# Mutations in a nanobody designed against a bacterial integrase

The target is a bacterial integrase, with the sequence: MSFDPIAATESAKKVRALRKGKNYKKRTSKLEPFRAEIAKMYTSGASLELIALHLETKHKQYAARSTILRYLHSIGVTRHG

The starting nanobody, numbered sequentially along its chain, is: QVQLQESGGGLVQAGGSLRLSCAASGSISSFVAMGWYRQAPGKQRELVAHSYRFGFDDYADSVKGRFTISRDNAKNTVYLQMNSLKPEDTAVYYCNAIRSRSGGGFEFYWGQGTQVTVSS

Predicted starting complex, target first:
Amino acid sequence: MSFDPIAATESAKKVRALRKGKNYKKRTSKLEPFRAEIAKMYTSGASLELIALHLETKHKQYAARSTILRYLHSIGVTRHG
Amino acid sequence: QVQLQESGGGLVQAGGSLRLSCAASGSISSFVAMGWYRQAPGKQRELVAHSYRFGFDDYADSVKGRFTISRDNAKNTVYLQMNSLKPEDTAVYYCNAIRSRSGGGFEFYWGQGTQVTVSS
């Protein structure tokens, strides 16, 4: 029974790609540690500028207003009104 | 000109309670946040609590569960109820208020401070 080194190599690549796929879906953001408080502030009516001030003041975490908004969109948080 | 006047500081035994008050010269509903900072000798001023106009209250980790910030809009006053006090809470406590500028950014207002001393 002959060994097929190409098939073995492709199988190893497939397993490695599947492992990467499982881990690639995990999102990381510098704002993720503050997800709950950012979302609560935003849906409660805080401006993006005020949220930025809060992050800097309490957590020493700097983020532009656009970065905060993009993060909120990425986690499905919106505000009407 | 906004003026903030703290009161309620003093000497208390460890485990005791104090209530700080901060009276504003105008309506406190015009501020986006009011709160308390503290500074112990030789240390940097640190945030203790913020009460945001929209109903979100926030606390430093070191005081969560022991301190409660509250508002009385009719009296234009914010309070800090301090329970289970520890010697490490000894500091000058400063009232702080934050207002949005029409052109962006924030205006910060400070009281003169009230001393809290917790003896063991």

All structures and binding outcomes described here are computational predictions, not measurements.

## F54V

Binder Phe54, in CDR2, contacts target Met41, Ser44, Ala46 and Leu50, and is replaced by valine. The binder bearing F54V is predicted to hold the target better than the starting design.

Val54 keeps target Ser44 and Ala46, adds Gly45, and no longer reaches Met41 or Leu50. A compact side chain may fit better than a ring where the target helix turns into a loop. This variant becomes the parent sequence.

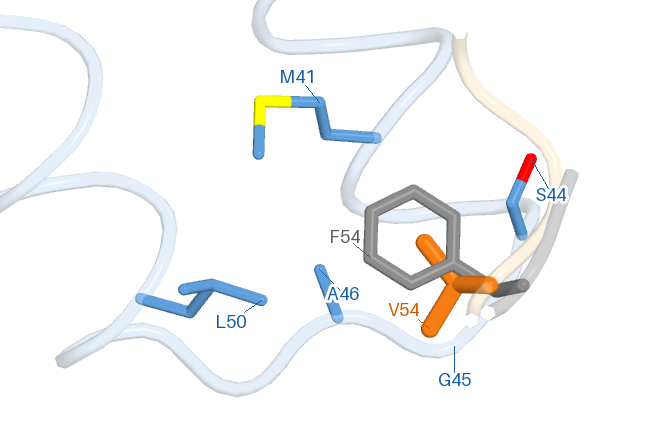
F54V, with the old side chain in gray, the new one in orange, and target Met41, Ser44, Gly45, Ala46 and Leu50 in blue. Here and below, any dashes link polar atoms that lie close in one sampled model; some don't hold up in repeat predictions, and the text doesn't count them.

## V54L and F56L

Two CDR2 residues become leucine: Val54, which lies against target Ser44, Gly45 and Ala46, and Phe56, which lies against target Glu37, Lys40 and Met41. There is reason to expect that the pair weakens binding.

Leu54 loses target Ser44, while Leu56 gains it and gives up Glu37. Binder Tyr52 also loses its packing against target His54. Removing the ring may loosen this aromatic cluster, although the effects of the two mutations cannot be separated. Neither is kept.

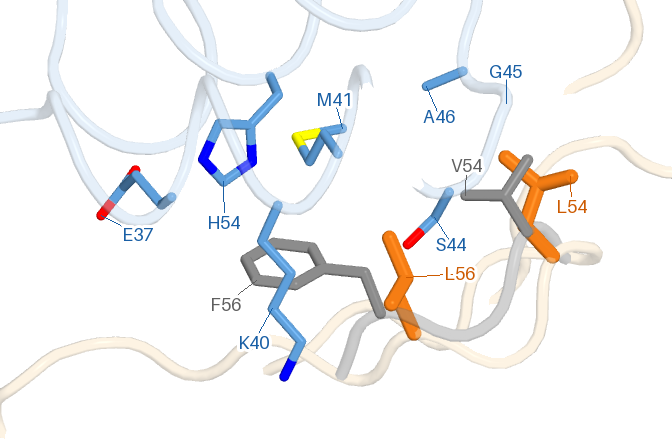
V54L and F56L with target Glu37, Lys40, Met41, Ser44, Gly45, Ala46 and His54.

## H50S and F106E

Binder His50 in CDR2, which grazes target Thr57, becomes serine, and Phe106 in CDR3, which rests on target Glu49, Leu50 and Leu53, becomes glutamate. This variant is predicted to be a far weaker binder than the parent sequence.

No reliable bound arrangement emerges. Glutamate would put a negative charge beside target Glu49 and two leucines, a plausibly poor exchange for a nonpolar ring, but H50S may also contribute. The parent sequence stands.

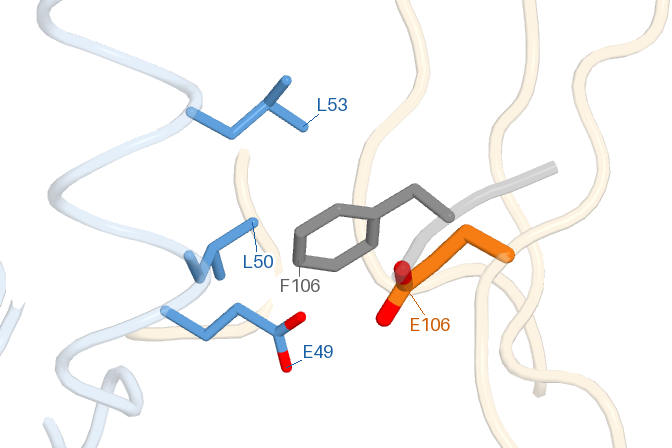
F106E overlaid on the parent pose, with target Glu49, Leu50 and Leu53.

## R53S

Binder Arg53, in CDR2, has no persistent contact with the target and is changed to serine. The R53S binder is predicted to attach about as well as the parent sequence.

Ser53 likewise forms no lasting contact, which probably explains why shedding a long, charged side chain matters so little. Arginine is retained.

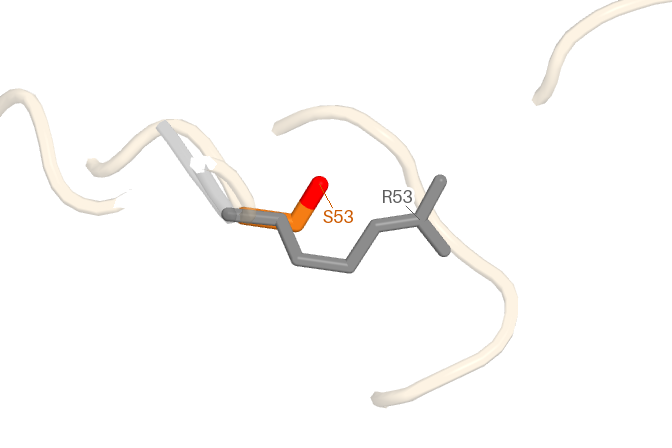
R53S, with no target residue near enough to be drawn.

## Y52I and F56M

In CDR2, isoleucine replaces Tyr52, which contacts target Met41, Leu50 and His54 and hydrogen-bonds to that histidine. Methionine replaces binder Phe56, which contacts target Glu37, Lys40 and Met41. Together the mutations are expected to make binding much weaker.

The variant cannot be placed on the target with confidence. Both rings are gone, and with them, presumably, the broad surfaces that enclose target Met41 and its neighbors. The share due to each mutation is unresolved, and both are discarded.

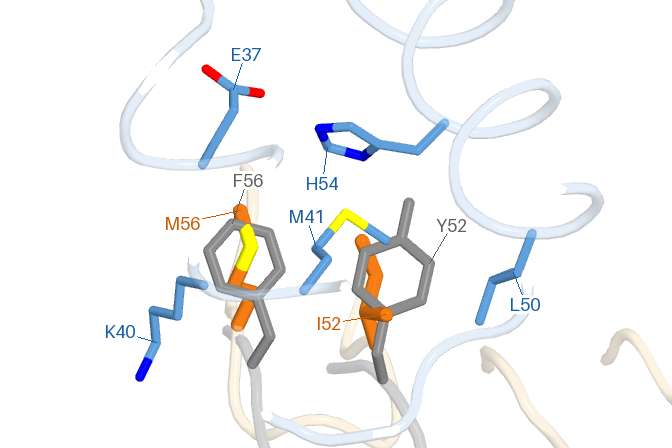
Y52I and F56M with target Glu37, Lys40, Met41, Leu50 and His54.

## A33V

Binder Ala33, in CDR1, makes no consistent target contact and is enlarged to valine. As a variant of the parent sequence, A33V is a stronger predicted binder.

Val33 just reaches target Leu50. Its extra methyl groups may fill space beside this nonpolar patch or steady the neighboring binder loops, since so light a contact hardly explains the gain alone. A33V joins F54V in the parent sequence.

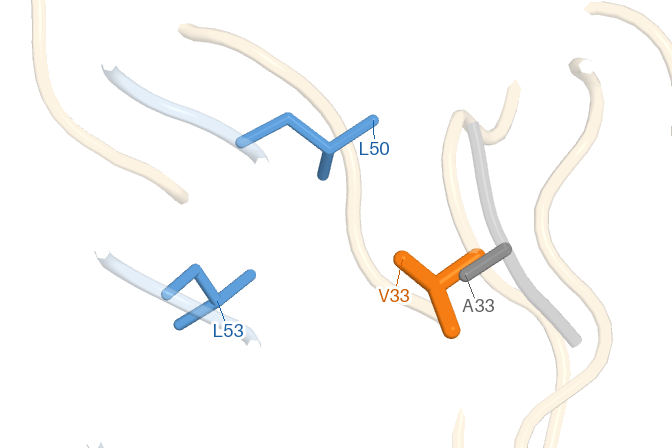
A33V with target Leu50 and Leu53.

## G105T

Binder Gly105, in CDR3, hydrogen-bonds through its backbone to target Glu49 and is replaced by threonine. In the model, the binder bearing G105T holds the target about as well as the parent sequence.

Thr105 keeps neither that bond nor any other stable contact, suggesting that the bond contributes little. Glycine stays.

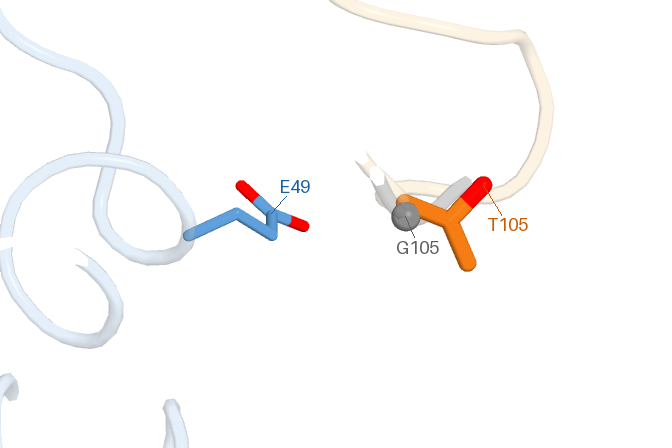
G105T with target Glu49.

## D58T and E107P

Binder Asp58 in CDR2, which contacts target His54 and forms a salt bridge with target Lys58, becomes threonine. Glu107 in CDR3, which has no lasting target contact, becomes proline. There is reason to expect that these mutations strengthen binding.

Thr58 stays against target His54, and binder Asp61, in the framework, takes over the salt bridge to target Lys58. Pro107 remains out of steady contact. Hydrogen bonds are lost between binder Tyr52 and target His54, and between binder Gly105 and target Glu49.

The contacts do not clearly account for the gain. Threonine suits a β-strand and proline may stiffen CDR3, but neither mutation is tested alone. Both enter the parent sequence.

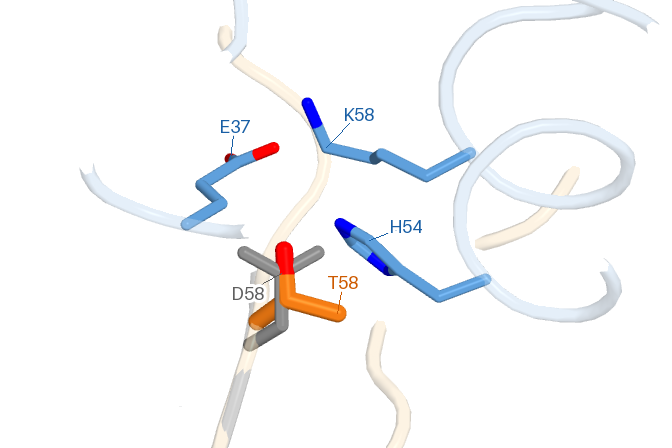
D58T with target Glu37, His54 and Lys58.

## Y52D

Binder Tyr52, still seated against target Met41, Leu50 and His54, is changed to aspartate. The variant is computed to be a far weaker binder than the parent sequence.

No dependable pose is found. A short, charged side chain probably cannot cover this largely nonpolar surface, and burying it would carry a high cost in lost hydration. Tyrosine is retained.

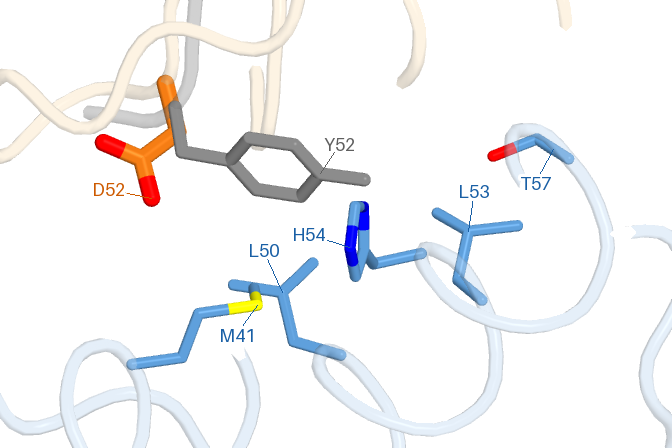
Y52D overlaid on the parent pose, with target Met41, Leu50, Leu53, His54 and Thr57.

## H50W and F106Y

Tryptophan replaces binder His50, which now rests against target Thr57, and tyrosine replaces binder Phe106, which covers target Glu49, Leu50 and Leu53. The binder bearing both is predicted to hold the target far less well than the parent sequence.

Trp50 reaches target Leu53 as well as Thr57. Tyr106 keeps the ring's contacts and adds hydrogen bonds to target Ser47 and the backbone of target Leu50, while binder Tyr52 regains its bond to target His54. These added contacts do not explain the loss. Crowding by tryptophan or the cost of burying a hydroxyl could outweigh them. Neither mutation is kept.

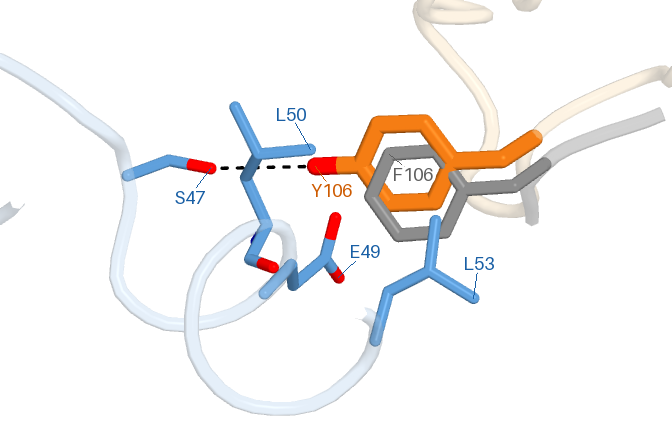
F106Y with target Ser47, Glu49, Leu50 and Leu53.

## F56Y

Binder Phe56, which in this parent sequence touches target Glu37, Lys40, Met41 and His54, becomes tyrosine. F56Y is expected to make binding neither appreciably stronger nor weaker.

Tyr56 meets the same residues, so the ring appears to do the work while the hydroxyl is simply tolerated. Phenylalanine stays.

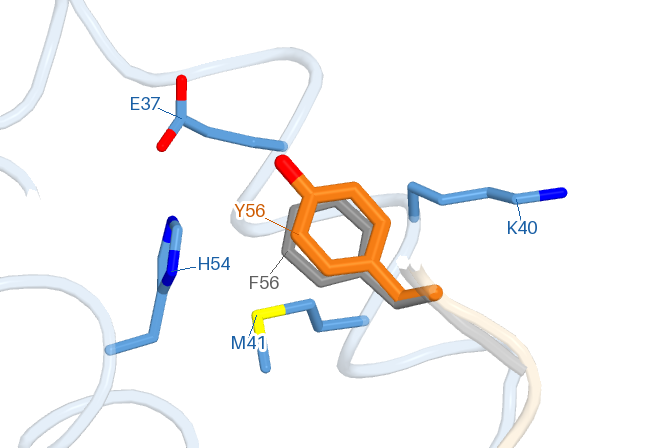
F56Y with target Glu37, Lys40, Met41 and His54.

## V54F

Binder Val54, now in contact with target Ser44 and Ala46, reverts to phenylalanine. As a variant of the parent sequence, V54F is a weaker predicted binder.

The ring again extends to target Met41 and Leu50 while keeping Ser44 and Ala46. The result agrees with F54V and suggests that a compact fit beside the loop matters more than touching additional residues. Valine is retained.

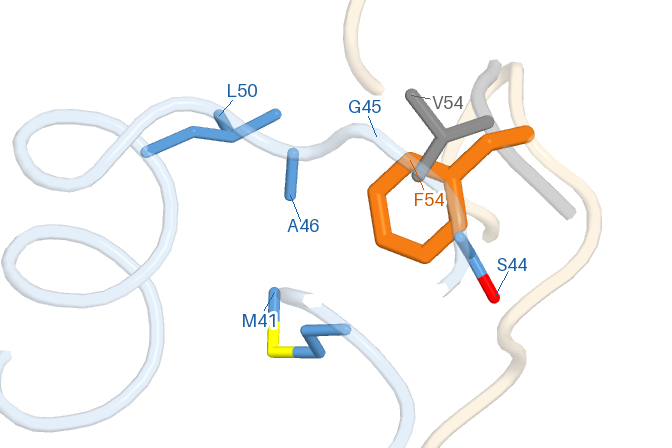
V54F with target Met41, Ser44, Gly45, Ala46 and Leu50.

## Y52W and Y59W

Two CDR2 tyrosines become tryptophan: Tyr52, set against target Met41, Leu50 and His54, and Tyr59, which only brushes target Lys58. This binder is predicted to attach far less well than the parent sequence.

Trp52 keeps the tyrosine's partners and adds target Leu53, and the Trp59 backbone hydrogen-bonds to target Lys58. Binder Phe56 loses target His54, and binder Lys64 no longer sits near the like charge of target Lys58. The larger ring at position 52 may disturb neighboring packing, though a cost from Y59W cannot be excluded. Both mutations are dropped.

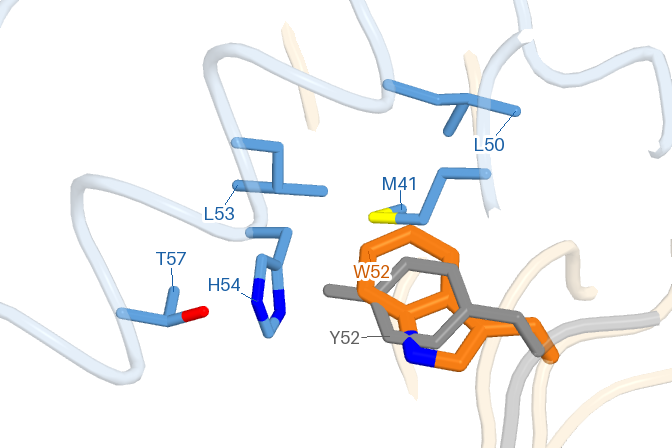
Y52W with target Met41, Leu50, Leu53, His54 and Thr57.

## T58S

Binder Thr58, which leans on target His54, is trimmed to serine. There is reason to expect that T58S leaves binding about the same.

Ser58 makes only glancing contact with target His54 and Lys58, and binder Tyr52 recovers its hydrogen bond to that histidine. The threonine methyl group seems dispensable, or its loss is offset by the bond. The parent sequence is unchanged.

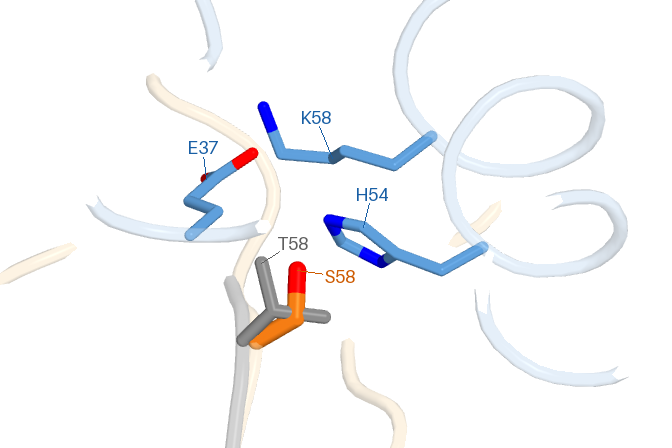
T58S with target Glu37, His54 and Lys58.

## T58A and F106I

Alanine replaces binder Thr58, next to target His54, and isoleucine replaces binder Phe106, next to target Glu49, Leu50 and Leu53. The variant is modelled as a weaker binder than the parent sequence.

Ala58 only skims target His54, whose backbone now hydrogen-bonds to binder Tyr52. Ile106 loses both target leucines and scarcely reaches Glu49. Uncovering the leucines is a likely cost, but T58A may share responsibility. Neither mutation is carried forward.

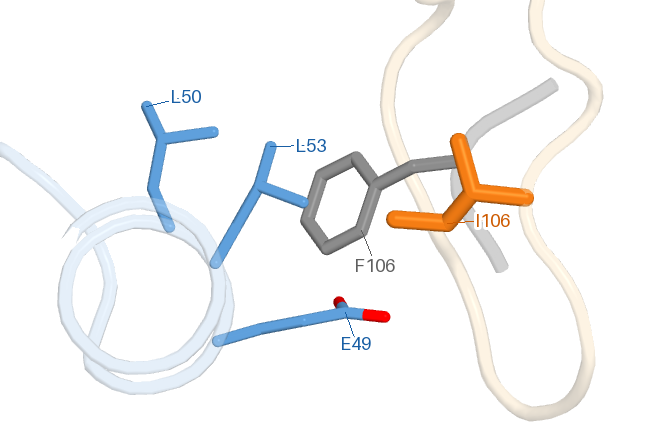
F106I with target Glu49, Leu50 and Leu53.

## Y52L

Binder Tyr52, which spans target Met41, Leu50 and His54, is replaced by leucine. The Y52L binder is predicted to hold the target much more weakly than the parent sequence.

Leu52 makes only faint contact with target Met41 and Ala46. Elsewhere, binder His50 loses target Thr57, binder Phe56 loses target His54, and the salt bridge from binder Asp61 to target Lys58 disappears. Hydrophobicity alone seems insufficient here, and the tyrosine ring may help seat the surrounding residues. Tyrosine stays.

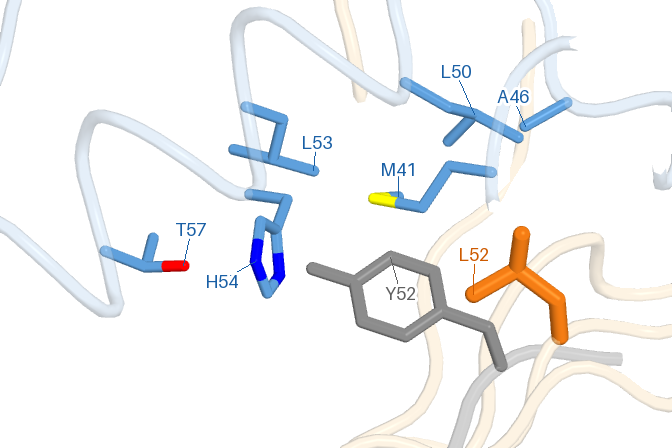
Y52L with target Met41, Ala46, Leu50, Leu53, His54 and Thr57.

## Y59L

Binder Tyr59, in marginal contact with target Lys58, becomes leucine. Y59L is expected to leave binding essentially unchanged.

Leu59 touches the same lysine just as lightly, consistent with a peripheral position that does not need a ring. The mutation is not adopted.

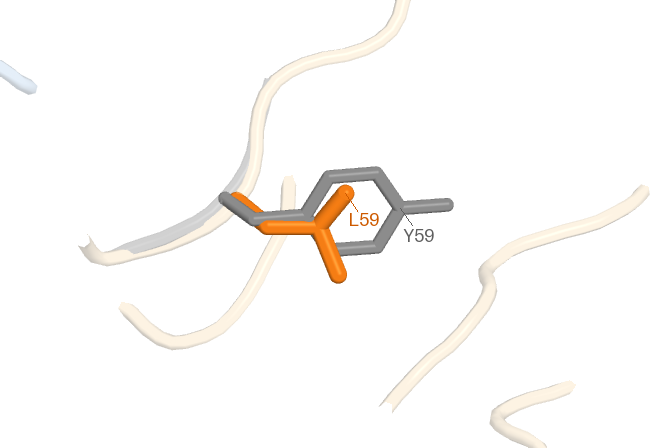
Y59L, with no target residue near enough to be drawn.

## The final design and what the target favors

The best design carries A33V, F54V, D58T and E107P: QVQLQESGGGLVQAGGSLRLSCAASGSISSFVVMGWYRQAPGKQRELVAHSYRVGFDTYADSVKGRFTISRDNAKNTVYLQMNSLKPEDTAVYYCNAIRSRSGGGFPFYWGQGTQVTVSS

It is predicted to bind far better than the starting nanobody, and its interface is modelled with confidence.

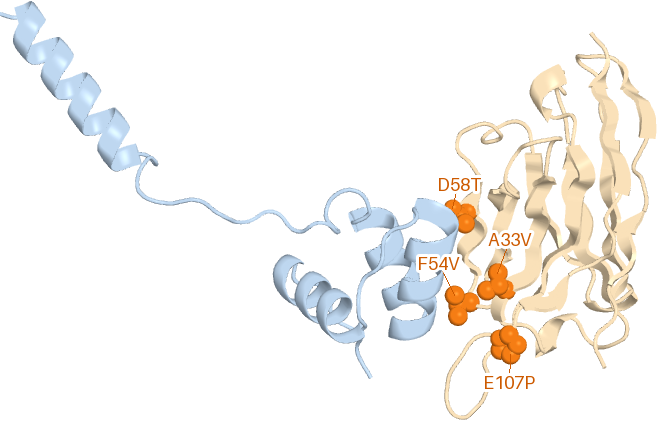
The final complex, with the target in pale blue, the binder in pale orange, and side chains that differ from the start as orange spheres.

The predictions favor a binder that covers the helical surface formed by target Met41, Leu50, Leu53 and His54 with well-fitted aromatic rings. Binder Tyr52 has the clearest support, since every variant replacing it is predicted to bind far worse, including the single mutations to aspartate and leucine. Binder position 56 accepts phenylalanine or tyrosine, and position 106 appears to prefer phenylalanine, although the evidence against other residues at both comes from paired mutations. Binder Val32, Ile98 and Phe108 complete the nonpolar cover over the target leucines but are not varied.

Around this core, the predictions favor valine at binder position 54, beside the target loop, and at position 33, near target Leu50. They also favor binder Thr58 together with Pro107, with serine serving about as well at 58. In the final design, binder Asp61 supplies the countercharge to target Lys58. Binder positions 53, 59 and 105 tolerate the substitutions tried.

The predictions argue against a charged or aliphatic replacement for binder Tyr52, a phenylalanine ring at position 54, and the paired enlargements at positions 50 and 106 or 52 and 59. On this surface, extra contacts and hydrogen bonds do not by themselves improve predicted binding.